Researcher: The target is a KTSC domain-containing protein from Kelleziovirus.

Target sequence: MQQAETTRFQRVDGTFGETVEYSTKTGNILAYVDYSKDGASASCTVFTPWKGTSRYYGPRPAAKAEGIVKRHLTTENYSTGEGE

Starting antibody Fv, numbered sequentially along each of its heavy (HC) and light (LC) chains: VH: QVQLQQSDAELVKPGASVKISCKASGYTFTDYAIHWVKQKPEQGLEWIGYIDPKDGETKYNEKFKGKATLTADKSSSTAYMQLNSLTSEDSAVYFCKMSPISYWGQGTTLTVSS VL: DIVMTQSQKFMSTSLGNRVSVTCKASQNIRRLLAWFQQKPGQSPKTLIYSAKNRLSGVPDRFTGSGSGTDFTLTINNVQSEDLAEYFCQQIYSDPNTFGGGTKLEIK

Predicted starting complex, target first:
């Protein structure tokens, strides 16, 4: 199994804060971070594509939500040949 | 090439149990979860649950708790689904699949008939 | 449970036409949606994952679009081999529920 690649991009919603999506190069979704409008807090959702599972973490200081996602991305070894 | 080969069709009586097998080849068995799906004739698909062959972790759709039991044998690269206390409502085609977005087995037809 | 609704059970089209199969989720599932094709007498085959990503080997006339709650599978230049039933599935949360299916007939 090859190590997963992570692609980050940002979306801006006029009524909400930013949402950042983390994915592999082949398009498997690994996580979302949903920021509050002022960016001070966030919630996040992490996914394990090879297993088909997800876990939600409700609002907390943004740095903590970001840390949850970073830990998920570094402790889960993602690879998919199916999208290539 | 990835292949999931399922056991042959089963004809059983109400109240019995059946164990359907799903033998994997062409990839590292412990790298992906095996999901199980039920399809009744002329009807949609229902997710039953998954098993992670690496550590035996399972998760079940609440509708199938007590009905289905998922196991895996790493040495034979084979996943199993046991269905208990069979009724006519359990008559369906059952599929195994490698992870939620990848390869499907060919299906196993179960007929529960008195 | 997240309900996945495919409002059209049957669709008819002609060779070469463009057809769109729709799928609606009862709540926001972001892009965690897959599309499957099931030909008569066969097991399902995955076409699209993450709403718009084609699996390797799937013809580029199949395209997926949408996010949130509304999703579309578009088949351009329909071929005779596209006679099948098409299902969506959400993989956002368990249970990973399926849409009811759309049977495509080619005249």
């Amino acid at each position: 199994m090859q190590q997963a690649e992570t692609t980050r991009f940002q979306r801006v919603d006029g009524t909400f804060g930013e949402t950042v999506e983390y994915s592999t190069k082949t398009g498997n979704i690994l996580a979302y971070v949903d920021y509050s409008k002022d960016g001070a807090s966030a919630s996040c959702t992490v996914f394990t594509p090879w297993k088909g599972t997800s876990r939600y973490y409700g609002p907390r200081p943004a740095a903590k939500a970001e840390g949850i996602v970073k830990r998920h991305l570094t402790t889960e070894n993602y690879s998919t040949g199916e999208g290539e | 090439q990835v292949q999931l080969q399922q056991s042959d069709a089963e004809l059983v009586k109400p109240g019995a149990s059946v164990k359907i097998s799903c033998k994997a080849s062409g990839y590292t068995f412990t790298d992906y979860a095996i999901h199980w799906v039920k399809q009744k004739p002329e009807q949609g698909l229902e997710w039953i649950g998954y098993i992670d062959p690496k550590d035996g972790e399972t998760k079940y759709n609440e509708k199938f708790k007590g009905k289905a039991t998922l196991t895996a044998d790493k040495s034979s690269s084979t996943a199993y689904m046991q269905l208990n206390s069979l009724t006519s409502e359990d008559s369906a085609v059952y599929f195994c699949k490698m992870s939620p977005i990848s390869y499907w087995g060919q299906g196993t037809t179960l007929t529960v008939s008195s | 449970d997240i309900v996945m609704t495919q409002s059209q059970k049957f669709m008819s089209t002609s060779l070469g036409n463009r057809v769109s199969v729709t799928c609606k989720a009862s709540q926001n599932i972001r892009r965690l949606l897959a599309w499957f094709q099931q030909k008569p007498g066969q097991s399902p085959k995955t076409l699209i994952y993450s709403a718009k990503n084609r699996l390797s080997g799937v013809p580029d006339r199949f395209t997926g679009s949408g996010s949130g709650t509304d999703f579309t599978l578009t088949i351009n230049n329909v071929q005779s081999e596209d006679l099948a039933e098409y299902f969506c599935q959400q993989i956002y949360s368990d249970p990973n529920t399926f849409g009811g299916g759309t049977k495509l007939e080619i005249k």

Modeller: All structures and binding effects here are predicted; none come from measurements.

Researcher: Does HC D31L with LC R30W/N53T improve recognition of the target?

Modeller: LC Arg30 rests against target Tyr32 and forms a salt bridge with Asp34. HC Asp31 grazes target Trp50, and LC Asn53 grazes Thr26 and Gly27. Predicted recognition worsens sharply, and no reliable binding mode emerges. Losing the salt bridge may contribute.

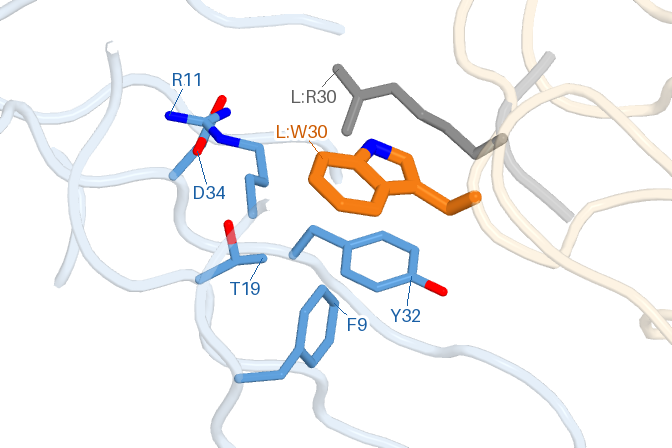
LC R30W near target Tyr32 and Asp34, with the old side chain gray, the new one orange and target residues blue. In every panel, a dashed line is a polar contact in that particular model; the text counts only contacts that most of the models share.

Researcher: Does HC Y32W/A33F/Y103N improve affinity?

Modeller: HC Tyr32 lies against target Trp50, while HC Ala33 hydrogen-bonds to it, backbone to backbone, and touches Lys51. HC Tyr103 has no steady contact. Predicted affinity drops steeply. The complex becomes uncertain, perhaps because larger rings crowd that close backbone pairing.

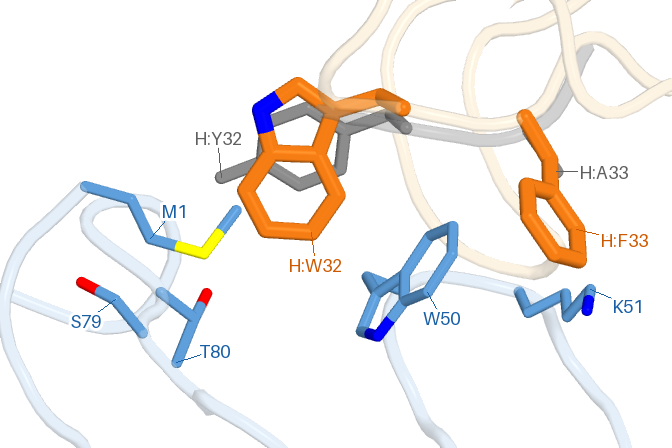
HC Y32W/A33F, overlaid on the earlier pose, near target Trp50 and Lys51.

Researcher: Would HC I101N with LC Y49D be a gain or a loss?

Modeller: HC Ile101 brushes target Asn28. LC Tyr49 hydrogen-bonds to the target's Thr26 backbone and contacts Gly27, Asn28 and Gly83. A large loss is predicted. The binder shifts: HC Asn101 has no steady partner, LC Asp49 only skims target Asn28, and LC Ser50 leaves target Ile29. Aspartate probably cannot fill the ring's space.

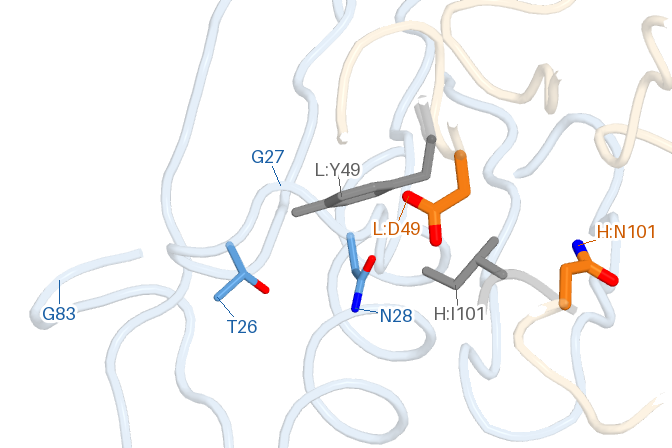
LC Y49D and HC I101N near target Thr26, Gly27 and Asn28.

Researcher: Following HC Y32F/Y50F with LC R30Y, how does the binder compare with the running best, still the starting design?

Modeller: HC Tyr32 contacts target Trp50, HC Tyr50 meets Lys51 and Thr53, and LC Arg30 engages target Tyr32 and Asp34. The variant is predicted to bind better and becomes the running best. Both phenylalanines keep the old contacts, suggesting that those hydroxyls are dispensable. LC Tyr30 lies against target Tyr32 and Asp34, trading the salt bridge for a hydrogen bond. A ring with a polar tip may suit this mixed surface, though no replacement can be credited alone.

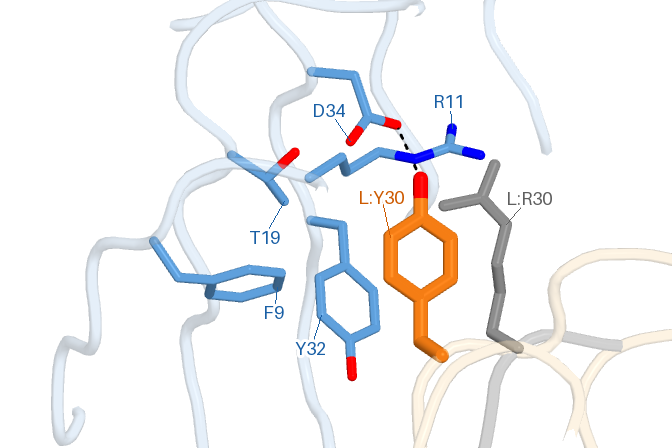
LC R30Y near target Tyr32 and Asp34.

Researcher: In your view, is HC E57Y with LC Y92S a gain or a loss?

Modeller: HC Glu57 forms a salt bridge with target Lys51. LC Tyr92 leans on target Phe47, with a backbone hydrogen bond to Ser54. Seemingly a large loss, as modelled. HC Tyr57 finds no lasting contact, and LC Ser92 hardly reaches either partner. The missing charge pair and aromatic packing could both matter.

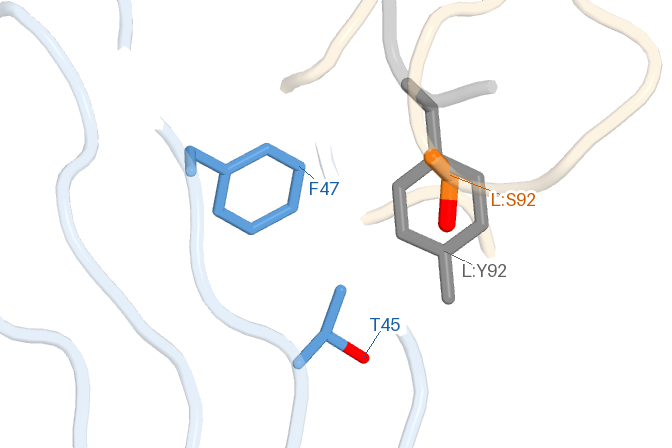
LC Y92S near target Thr45 and Phe47.

Researcher: Does HC F50Y/S99Y with LC R31D sacrifice binding strength?

Modeller: HC Phe50 touches target Lys51 and Thr53, and HC Ser99 hydrogen-bonds to the Pro49 and Gly52 backbones. LC Arg31 pairs with target Glu21 and contacts Ile29. Yes, much predicted strength is sacrificed, leaving no dependable pose. HC Tyr99 may be too bulky, and LC Asp31 may repel Glu21.

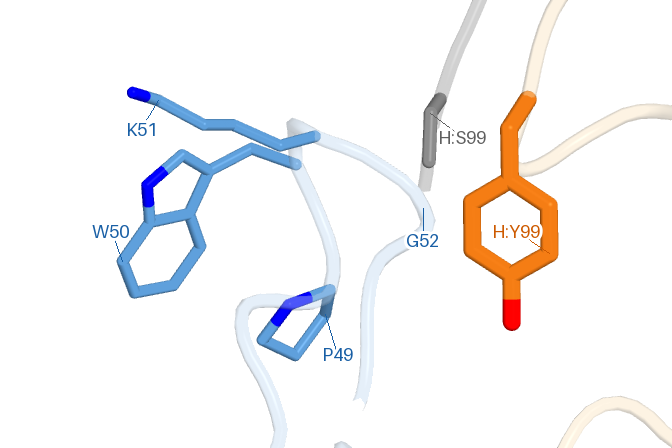
HC S99Y near target Pro49 through Gly52.

Researcher: Does HC F50Y with LC Y49W confer improved recognition?

Modeller: HC Phe50 meets target Lys51 and Thr53; LC Tyr49 contacts target Thr26 and Gly27, hydrogen-bonding to the former's backbone. No, predicted recognition worsens. HC Tyr50 keeps only Thr53, and LC Trp49 lies on Gly27 and Asn28 without the hydrogen bond. These losses may outweigh a new contact between LC Tyr92 and target Thr45.

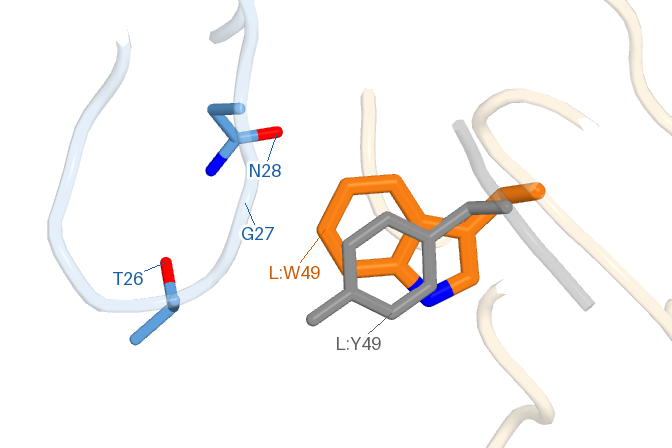
LC Y49W near target Thr26, Gly27 and Asn28.

Researcher: Does LC Y30F/L32K raise affinity?

Modeller: LC Tyr30 touches target Tyr32 and hydrogen-bonds to Asp34. LC Leu32 sits among target Ile29, Tyr32 and Phe47. No, computed affinity falls sharply. LC Phe30 adds contact with target Thr19 but loses the hydrogen bond, while LC Lys32 keeps only Ile29 and Phe47. Despite contacts gained elsewhere, removing the hydroxyl and placing charge in a hydrophobic patch are plausible costs.

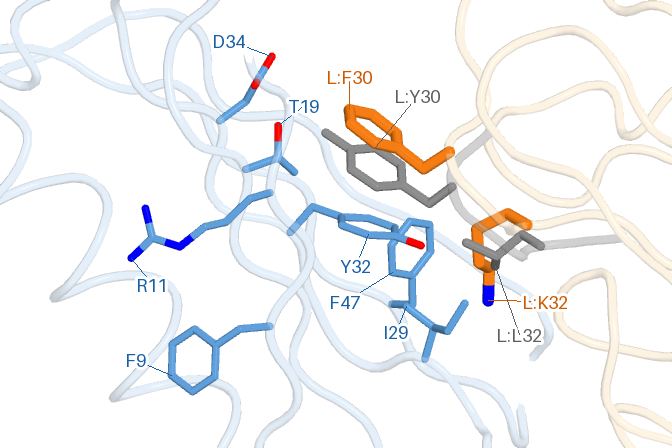
LC Y30F/L32K near target Ile29, Tyr32, Asp34 and Phe47.

Researcher: Would HC D55Y with LC Y49M/S50I be a gain or a loss?

Modeller: HC Asp55 forms a salt bridge with target Lys51. LC Tyr49 and Ser50 hydrogen-bond to the target backbone at Thr26 and Gly27, respectively. A heavy predicted loss, with no trustworthy complex. The new side chains probably cannot reproduce those polar interactions.

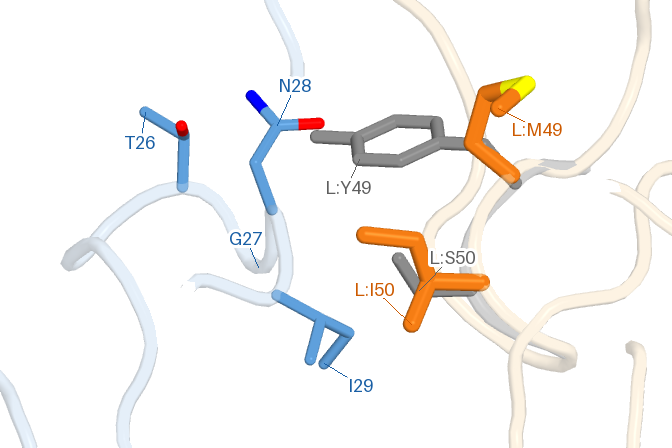
LC Y49M/S50I, overlaid on the earlier pose, near target Thr26 through Ile29.

Researcher: How does LC Y30W/S50R compare with the running best?

Modeller: LC Tyr30 engages target Tyr32 and Asp34, and LC Ser50 bonds to the Gly27 backbone. Modelled binding is far worse. Without a credible pose, contacts cannot explain why.

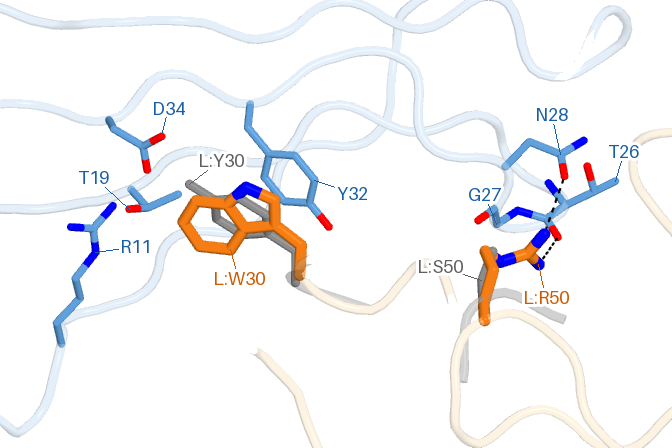
LC Y30W/S50R near target Gly27, Tyr32 and Asp34.

Researcher: Do you read LC Y30L/L32K/Y92H as a gain or a loss?

Modeller: LC Tyr30 meets target Tyr32 and Asp34; LC Leu32 meets target Ile29, Tyr32 and Phe47; LC Tyr92 meets Phe47 and Ser54. Seemingly a severe loss in predicted binding. Placement is uncertain, possibly because the hydrophobic cover over Phe47 is disrupted.

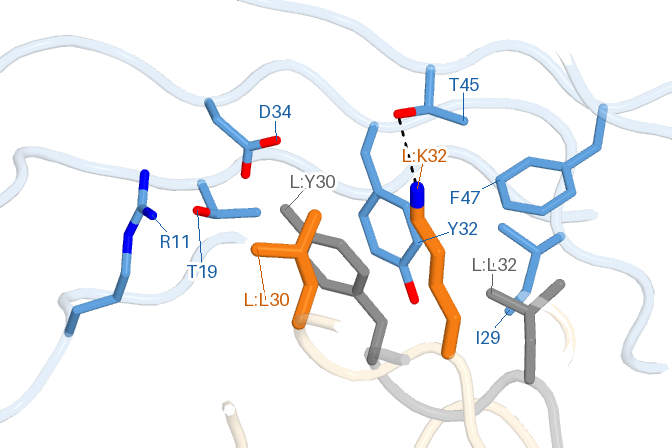
LC Y30L/L32K near target Ile29, Tyr32, Asp34 and Phe47.

Researcher: Does LC S50Y/S93L sacrifice binding strength?

Modeller: LC Ser50 bonds to the target's Gly27 backbone, and LC Ser93 grazes Ser54. No, predicted strength improves, making this the running best. LC Tyr50 covers target Asn28 and Ile29 and hydrogen-bonds to the Ile29 backbone, while LC Leu93 only brushes Thr45, Ser54 and Tyr56.

Elsewhere, LC Tyr92 gains a hydrogen bond to target Thr45, and HC His35 and Glu57 settle against target Gly52 and Lys51, although LC Tyr49 releases Thr26 and Gly27. The new ring's fit to the loop is a likely reason, but its effect is not isolated.

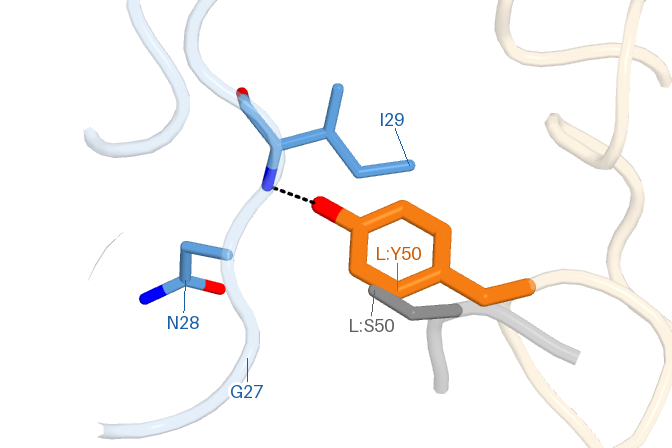
LC S50Y near target Gly27, Asn28 and Ile29.

Researcher: Does LC Y30R/Y50M/N96Y improve recognition?

Modeller: LC Tyr30 now contacts target Thr19, Tyr32 and Asp34, LC Tyr50 holds Asn28 and Ile29, and LC Asn96 skims Gly52. No, predicted recognition is much worse. LC Arg30 pairs with Asp34 but nears the like charge of target Arg11, and LC Met50 keeps only packing against Ile29. LC Tyr96 bonds to target Ser54, yet HC Ala33 loses its bond to target Trp50, and HC Phe50 and Asp55 lose interactions with Lys51. The new bonds apparently cannot compensate.

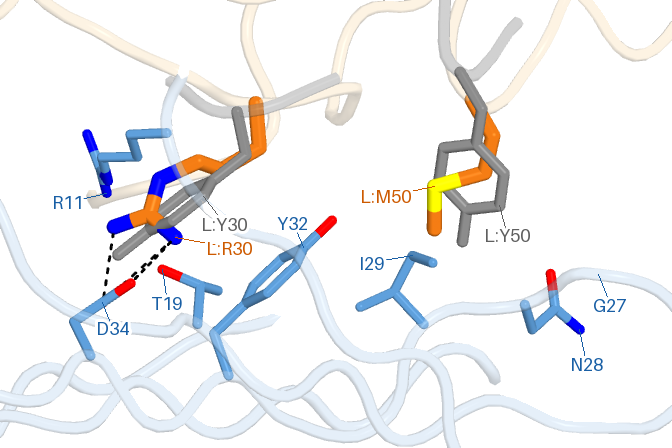
LC Y30R/Y50M near target Arg11, Ile29 and Asp34.

Researcher: Is affinity improved by HC D52E with LC Y30L?

Modeller: HC Asp52 forms a salt bridge with target Lys51, and LC Tyr30 spans target Thr19, Tyr32 and Asp34. No, expected affinity drops greatly, and the pose is unresolved. Glutamate's extra length may misplace the charge, and leucine's side chain cannot hydrogen-bond to Asp34.

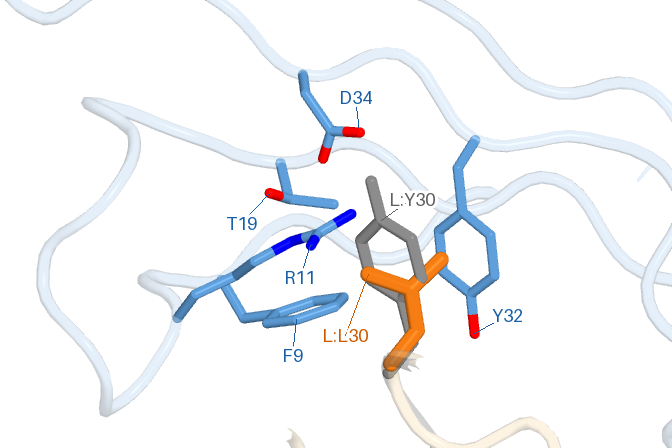
LC Y30L near target Thr19, Tyr32 and Asp34.

Researcher: Would HC K59S with LC Y30Q be a gain or a loss?

Modeller: HC Lys59 lightly touches target Thr53 and Ser54; LC Tyr30 covers target Thr19, Tyr32 and Asp34. A predicted loss. HC Ser59 has no steady contact, and LC Asp94 loses its hydrogen bond to Thr53. LC Gln30 still touches target Tyr32 and bonds to Asp34, hinting that the ring's broader packing also matters.

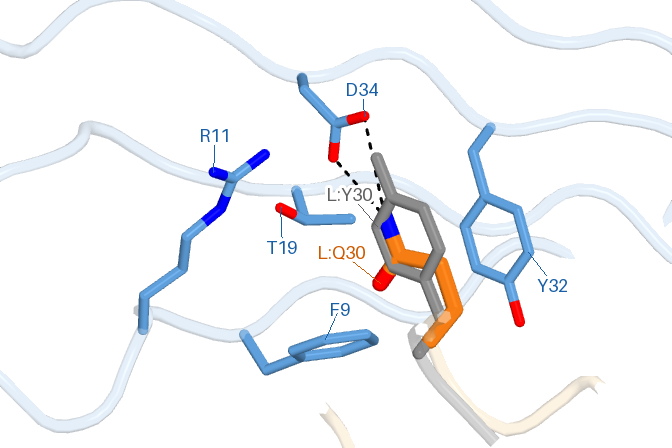
LC Y30Q near target Thr19, Tyr32 and Asp34.

Researcher: Following LC L32R/Y92H/L93V, how does binding compare with the running best?

Modeller: LC Leu32 contacts target Ile29, Tyr32 and Phe47. LC Tyr92 engages target Thr45, Phe47 and Ser54, while LC Leu93 grazes Thr45, Ser54 and Tyr56. Computed binding is far worse, with no convincing arrangement. Arginine, like lysine, may be ill suited to that hydrophobic patch.

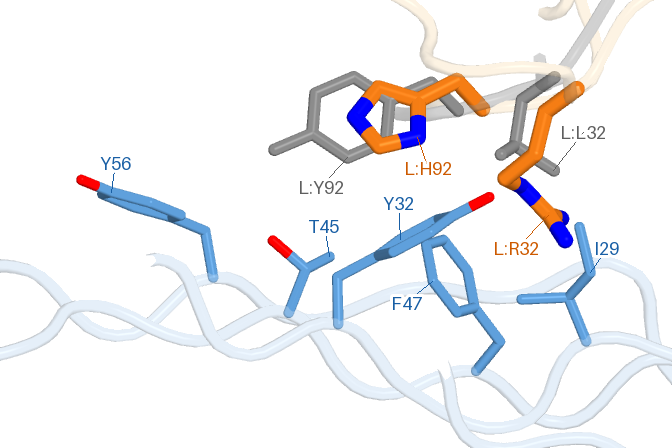
LC L32R/Y92H near target Ile29, Thr45 and Phe47.

Researcher: Does HC D52N with LC Y30F/Y50S look like a gain or a loss?

Modeller: HC Asp52 pairs with target Lys51, while LC Tyr30 and Tyr50 hydrogen-bond to target Asp34 and the Ile29 backbone. Seemingly a large loss, with no secure predicted pose. Removing a charge, a hydroxyl and a ring probably weakens separate anchors together.

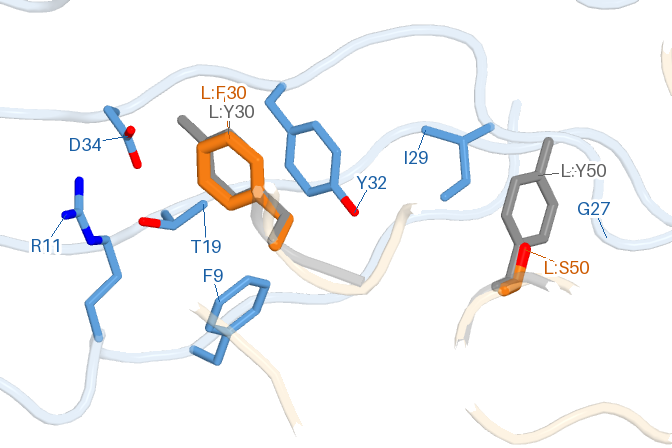
LC Y30F/Y50S, overlaid on the earlier pose, near target Ile29 and Asp34.

Researcher: Which design is best overall?

Modeller: The one carrying HC Y32F/Y50F and LC R30Y/S50Y/S93L. It is predicted to bind far better than the start, with a confidently modelled interface.

Its sequence: VH: QVQLQQSDAELVKPGASVKISCKASGYTFTDFAIHWVKQKPEQGLEWIGFIDPKDGETKYNEKFKGKATLTADKSSSTAYMQLNSLTSEDSAVYFCKMSPISYWGQGTTLTVSS VL: DIVMTQSQKFMSTSLGNRVSVTCKASQNIYRLLAWFQQKPGQSPKTLIYYAKNRLSGVPDRFTGSGSGTDFTLTINNVQSEDLAEYFCQQIYLDPNTFGGGTKLEIK

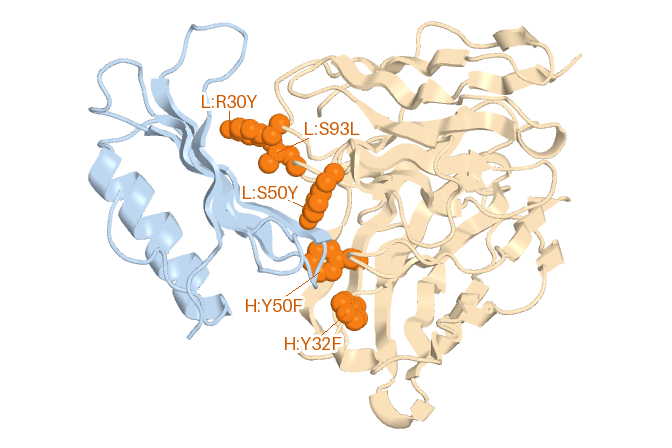
The final complex, with the target pale blue, the binder pale orange and side chains that differ from the start as orange spheres.

Researcher: What does this target want from a binder?

Modeller: The predictions favor surrounding target Lys51 with acidic HC Asp52, Asp55 and Glu57. Aromatic HC Phe32 and Phe50 pack against the same stretch, while HC His35 and the small HC Ala33 and Ser99 hydrogen-bond to its backbone.

They also favor tyrosines that both pack and hydrogen-bond: LC Tyr30 at target Asp34, LC Tyr50 at target Ile29, and LC Tyr92 at target Thr45 and Phe47. Hydrophobic LC Leu32 covers target Ile29, Tyr32 and Phe47, and positive LC Arg31 complements target Glu21.

They disfavor positive charge at LC 32, bulky rings at HC 33 and 99, losing those tyrosines, and disturbing the acids around Lys51. Because the replacements come in groups, each single-position preference remains an inference.